# Tuning a nanobody against the phage regulator AlpA

The surface this nanobody covers on AlpA, a phage transcriptional regulator from Pseudomonadota, is mostly helical, with neighbouring loops and a little strand. It mixes hydrophobic side chains with charged and polar ones.

Target sequence: MHVVHSARPVVPRDRLLRLSDVEAATGCKKSTIYKLMKEGKFPACVRITSRMVAWPETAVLTWVQARIQGQQVA

Starting nanobody: EVQLVESGGGLVQPGGSLRLSCAASGYTLDDYAVGWYRQAPGKGREFVAAINYKGTTLYADSVKGRFTISRDNSKNTVYLQMNSLRAEDTAVYYCAAYNFSYGDETYWGQGTQVTVSS

Here is the predicted structure of the unmutated complex.
Amino acid sequence: MHVVHSARPVVPRDRLLRLSDVEAATGCKKSTIYKLMKEGKFPACVRITSRMVAWPETAVLTWVQARIQGQQVA
Amino acid sequence: EVQLVESGGGLVQPGGSLRLSCAASGYTLDDYAVGWYRQAPGKGREFVAAINYKGTTLYADSVKGRFTISRDNSKNTVYLQMNSLRAEDTAVYYCAAYNFSYGDETYWGQGTQVTVSS
């Protein structure tokens, strides 16, 4: 499964994560992920096929890192 | 209170194996994802592997096929089995526990040194 042109800049090493991968990375349930996306508080997904979406790995891990560091600092 | 403690680090030859442990006290890991991150000297922190509450895993490409993350909720511990170690795996390894469905709380361990050297 490959990204054809879902992202703006070149992302040669940025793989796409499926929902289960995002659940693994964030610890969130599916419903929480979609709620956060609806609220603009989580990276947008990209469409792989008419029925499948995925998330850029860099975006998801950056989101996780920002929350981890913010919580640790606070 | 709530603590994570990493163990299992050490000095190993290239091609060798180590098993890291991340044990929690003061809370259970049952509802948490646990991630392993590593930081080599002079470099930024790098994602290694994660496992969520359902046992779903994610690996960085650089370790896929060599590292295996697992959890044992009866022991409140997450493991990282590291096989076929290379010099570039040398780093301090940290575990973190979090579930961003429950809030923004993140718990970190103190880190354990892994050195791969001939």
């Amino acid at each position: 499964m490959h990204v054809v042109h879902s992202a703006r800049p070149v992302v040669p090493r940025d793989r796409l994560l499926r929902l289960s991968d995002v659940e693994a990375a964030t610890g969130c349930k599916k419903s929480t992920i979609y709620k956060l996306m609806k609220e603009g508080k989580f990276p947008a997904c990209v469409r792989i096929t008419s029925r499948m979406v995925a998330w850029p790995e860099t975006a998801v891990l950056t989101w996780v890192q920002a929350r981890i560091q913010g919580q640790q600092v606070a | 209170e709530v603590q994570l403690v990493e163990s299992g680090g050490g000095l190993v030859q290239p091609g060798g194996s180590l098993r890291l442990s991340c044990a929690a006290s003061g809370y259970t890991l049952d509802d948490y994802a646990v991630g392993w991150y590593r930081q080599a000297p002079g470099k930024g922190r790098e994602f290694v592997a994660a496992i969520n509450y359902k046992g779903t895993t994610l690996y960085a490409d650089s370790v896929k096929g060599r590292f295996t993350i697992s959890r044992d909720n009866s022991k409140n511990t997450v493991y990282l089995q590291m096989n076929s170690l290379r010099a570039e795996d040398t780093a301090v390894y940290y575990c973190a526990a979090y579930n961003f469905s429950y809030g923004d709380e993140t718990y970190w361990g103190q880190g354990t040194q892994v050195t791969v050297s001939s």

All structures and effects here are computed from models of the interface, not measured. Numbering runs sequentially along each chain, without an antibody scheme. Residues belong to the nanobody unless marked as the target's or AlpA's. Each candidate is built on and compared with the current lead, initially the starting nanobody.

## Y98W

In CDR3, Y98 hydrogen-bonds to the backbone of AlpA's A25 and rests against its T26 and I68. Tryptophan is predicted to be neutral, so the lead stands. It adds a backbone bond to target T26 and packing against A25 but leaves I68, possibly an even trade.

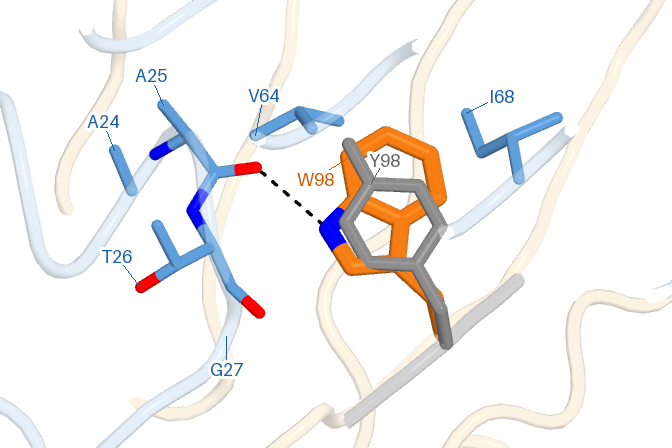
Y98W near target A25, T26 and I68, with the old side chain gray, the new orange and target residues blue. Throughout, dashed lines are the polar contacts of just the one model drawn; a bond that most other predictions lack is treated as absent in the text.

## Y53F+T56R+G103A

CDR2's Y53 leans on target K29 and T56 on target S20 and A24, while CDR3's G103 grazes target R67. This candidate ranks about level and is dropped. F53 only brushes target G27, R56 keeps just S20, and A103 has no lasting partner, suggesting that the lost contacts matter little here.

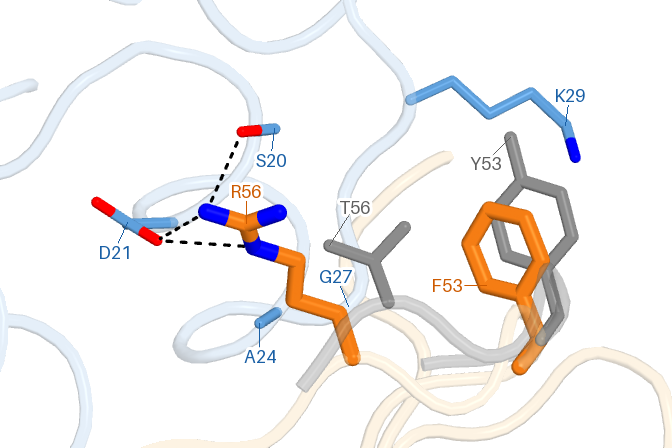
T56R and Y53F beside target S20, A24, G27 and K29.

## E105Q

E105, in CDR3, scarcely reaches target Q71. Removing its charge leaves computed binding essentially unchanged, and the lead stays. Q105 makes no persistent contact, as fits a peripheral position.

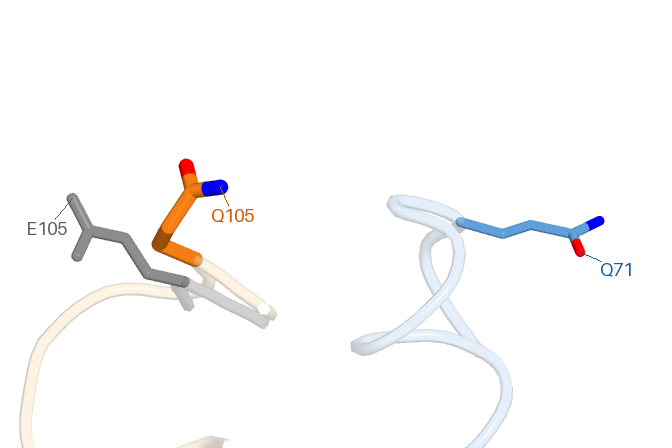
E105Q beside target Q71.

## L58I+N99L+D104N

CDR2's L58 sits against target L17 and D21. In CDR3, N99 hydrogen-bonds to the backbone of target G27, and D104 forms a salt bridge with target R67. Computed binding goes down, and the set is discarded. No reliable complex emerges, so the responsible mutation is unclear.

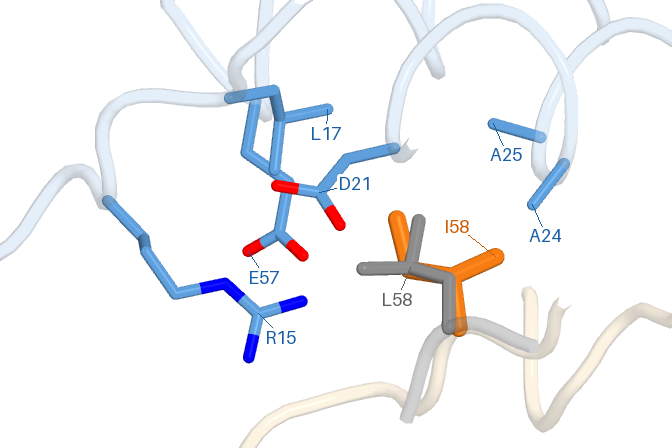
L58I near target L17, D21 and A24.

## D104P

Proline alone replaces the aspartate paired with target R67. The change is predicted to be neutral and is not kept. P104 has no regular partner and Y53 leaves target K29, while the backbone of framework R45 gains a bond to target Q65. The salt bridge appears dispensable.

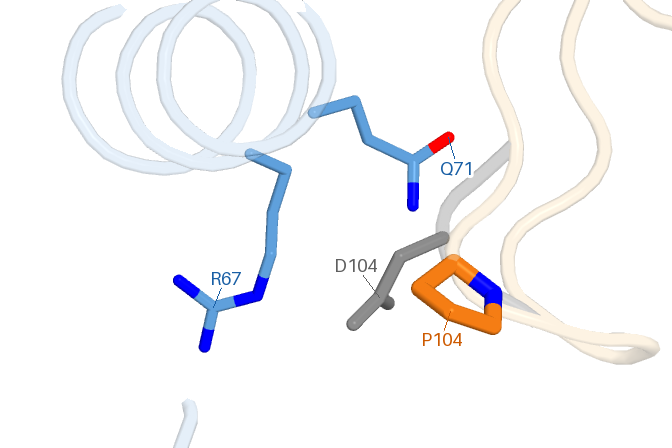
D104P near target R67 and Q71.

## N99L+S101P+D104F

Besides the links from N99 to target G27 and D104 to target R67, this alters CDR3's S101, which hydrogen-bonds to target T32 and the K29 backbone. The combination is expected to hurt and is rejected. Its placement is uncertain. Both candidates containing N99L rank worse, but neither isolates it.

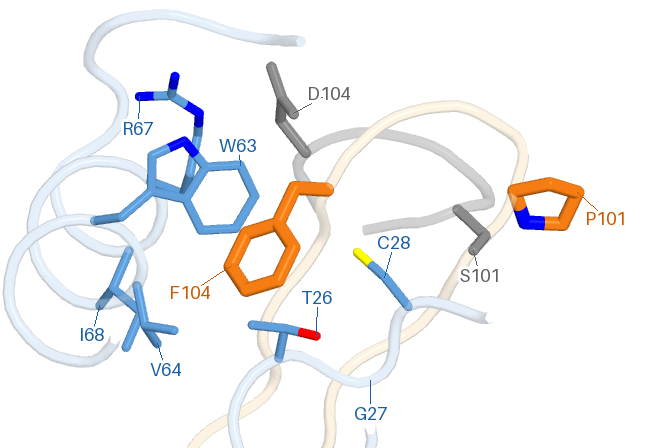
D104F and S101P with target residues including G27, C28 and R67.

## D104M

Here methionine replaces the acid facing target R67. Computed binding goes up, making this the current lead. M104 has no stable target contact, and S101 loses its hold on target T32, so the contacts do not explain the gain. Losing the charge is probably not enough, since proline was neutral.

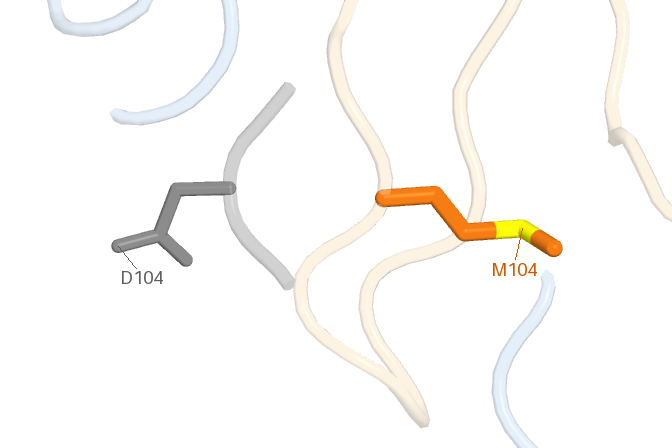
D104M, with the old binder laid onto the new pose.

## T106L

In the current lead, CDR3's T106 lies against target I68 and hydrogen-bonds to target Q71 through both side chain and backbone. Leucine ranks far worse and is dropped. The model cannot place this binder with confidence; plausibly, leucine is too bulky and misses the hydroxyl.

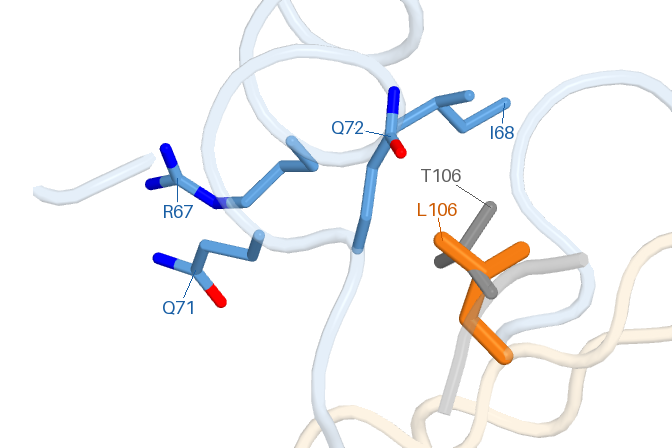
T106L near target I68 and Q71.

## N52S+Y53L+Y59W

In CDR2, N52 bonds to the backbone of target E23 and touches A24, Y53 now skims target G27 and K29, and the Y59 backbone bonds to target R15. Together the mutations are predicted to be deleterious, so the lead holds. Without a dependable structure, their effects cannot be separated.

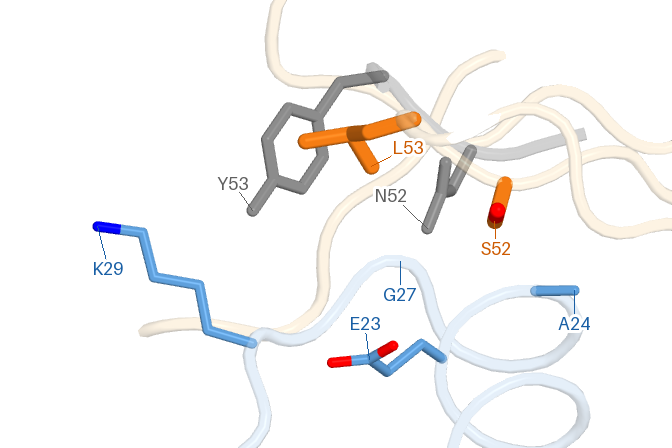
N52S and Y53L near target E23, A24, G27 and K29.

## T106S

Serine removes a methyl group from the threonine contacting target I68 and Q71. Computed binding rises sharply, and this becomes the current lead. S106 still touches I68 and bonds to Q71, though the backbone bond goes. Considering leucine too, this spot seems to favor a small polar side chain.

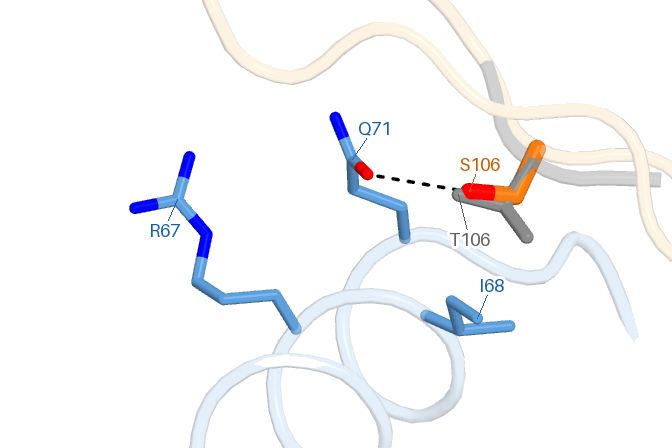
T106S near target R67, I68 and Q71.

## Y59A+S101D+G103D

Y59 holds target R15 through its backbone, S101 now only grazes target T32, and G103 has no consistent contact. The set is predicted to be beneficial and is carried forward.

A59 keeps the backbone bond. D101 settles against target C28 and K29, bonding to the K29 backbone and T32. D103 forms a salt bridge with target R67, and Y102 gains a bond to target K29. Acids plausibly suit this basic patch, though no mutation earns the credit alone.

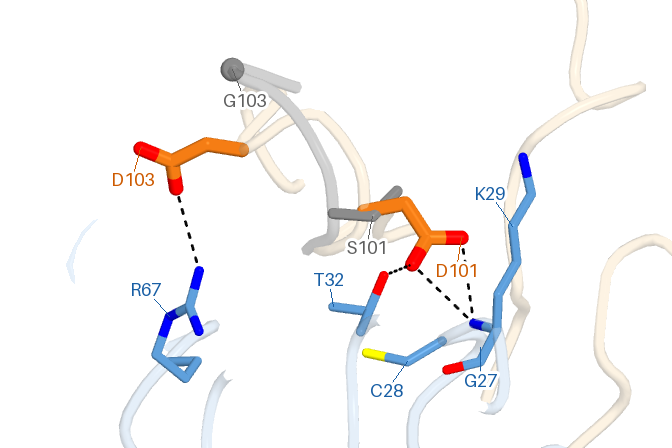
S101D and G103D near target C28, K29, T32 and R67.

## F100Y

CDR3's F100 nestles among target C28, W63, V64 and R67. Adding a hydroxyl is expected to hurt badly, and phenylalanine stays. Y100 loses target V64, Y102 releases target K29, and framework W108 leaves target Q72. This largely hydrophobic pocket probably accommodates a polar ring tip poorly.

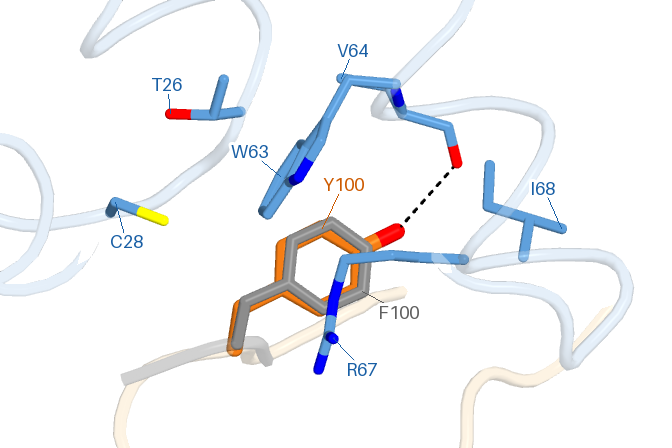
F100Y among target C28, W63, V64 and R67.

## Y98H+F100V+D101Y

Y98 bonds to the backbone of target A25 and contacts its T26, V64 and I68. F100 fills the adjacent pocket, and D101 bonds to target K29 and T32. The candidate ranks far worse and is discarded. No trustworthy pose results, but shrinking both aromatics while removing the acid could undermine CDR3's grip.

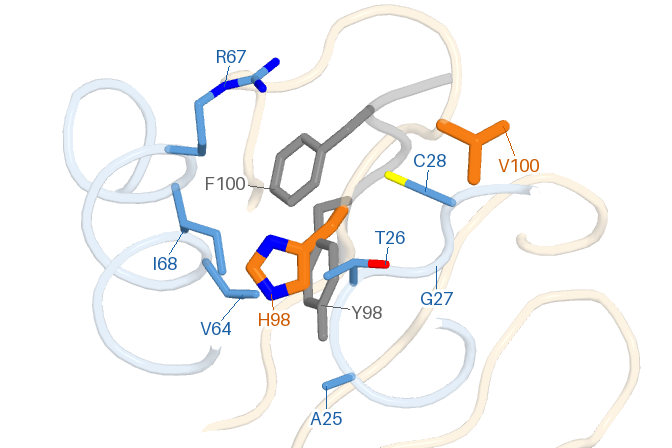
F100V and Y98H laid onto the earlier design's pose, near target T26, C28, V64 and I68.

## D101G

This removes only the side chain anchored at target C28, K29 and T32. Computed binding drops steeply, so aspartate is retained. G101 makes only glancing contacts, F100 loses target C28, and Y102 loses target K29. New contacts from Y37 and M104 do not compensate. D101 probably both binds and steadies the loop.

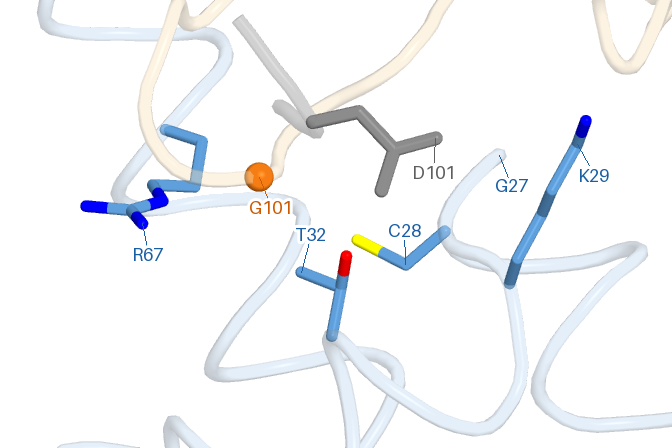
D101G near target C28, K29 and T32.

## N52V

N52 lies against target E23 and A24, hydrogen-bonding to the E23 backbone. Valine is predicted to be strongly deleterious and is rejected. The binding geometry is unresolved, but valine's branched, nonpolar side chain cannot supply that bond, a likely cause.

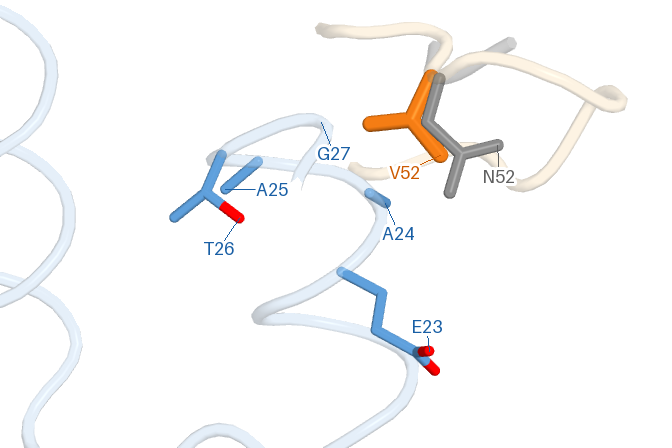
N52V laid onto the earlier design's pose, near target E23 and A24.

## Y102L

CDR3's Y102 hydrogen-bonds to target K29. With leucine, computed binding holds about steady, and the lead is unchanged. L102 finds no lasting partner, while S106 loses its bond to target Q71 and W108 leaves target Q72. These links appear individually less critical than the central anchors.

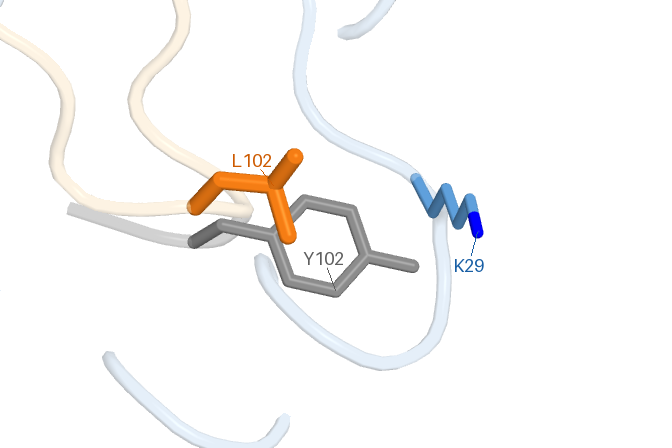
Y102L beside target K29.

## A59S

A59 reaches target R15 through its backbone. Serine ranks about the same and is not adopted. The bond survives, as it did on replacing tyrosine, suggesting little dependence on these side chains. W108 loses target Q72 without evident cost.

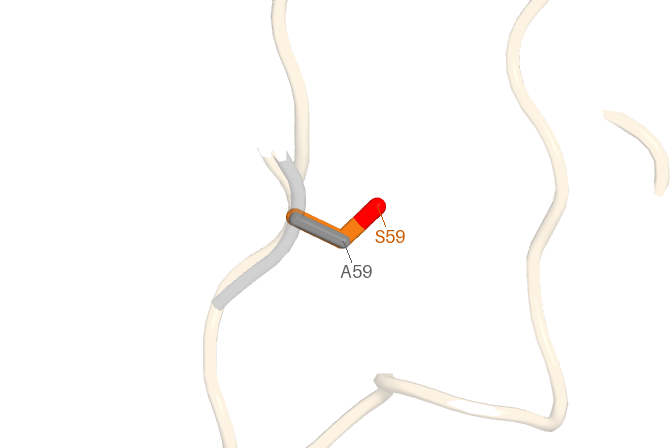
A59S, with no target residue close enough to draw.

## I51L

CDR2's I51 makes only faint contact with target A24. Leucine is expected to hurt, so isoleucine remains. L51 touches A24 just as lightly, leaving the decline unexplained by the contacts.

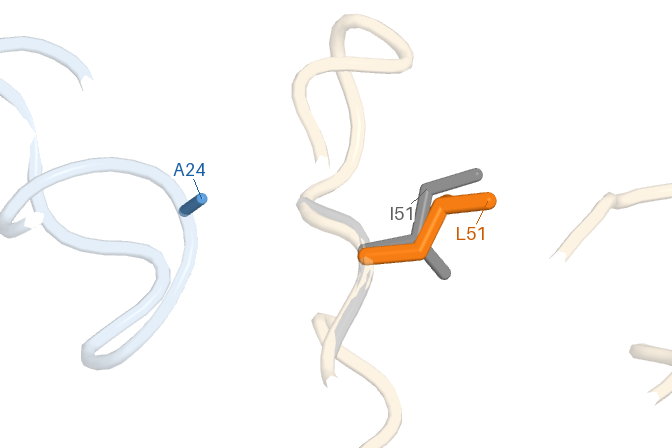
I51L beside target A24.

## The resulting design

The best design carries Y59A+S101D+G103D+D104M+T106S. It ranks far better than the start, with a confidently predicted interface.

Final nanobody: EVQLVESGGGLVQPGGSLRLSCAASGYTLDDYAVGWYRQAPGKGREFVAAINYKGTTLAADSVKGRFTISRDNSKNTVYLQMNSLRAEDTAVYYCAAYNFDYDMESYWGQGTQVTVSS

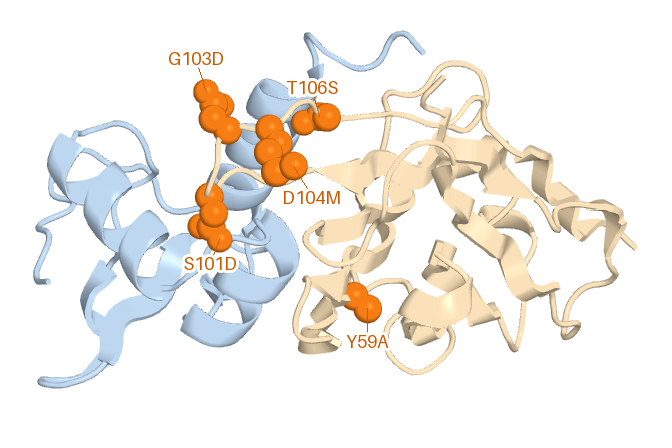
The final complex, with the target pale blue, the binder pale orange and the changed side chains as orange spheres.

## What AlpA wants from a binder

The predictions favor phenylalanine at 100, in the pocket around target W63 and V64, beside a large aromatic at 98. They favor aspartate at 101 for target K29 and T32, asparagine at 52 for the target's E23 backbone, and a small serine at 106 against target I68 and Q71. Aspartate at 103 complements target R67, although its contribution is never isolated. Methionine at 104 and isoleucine at 51 are preferred for reasons the contacts do not reveal.

Positions 59, 102 and 105 tolerate the single mutations tried. The models argue against a ring hydroxyl at 100, glycine at 101, valine at 52 and a bulky hydrophobic side chain at 106.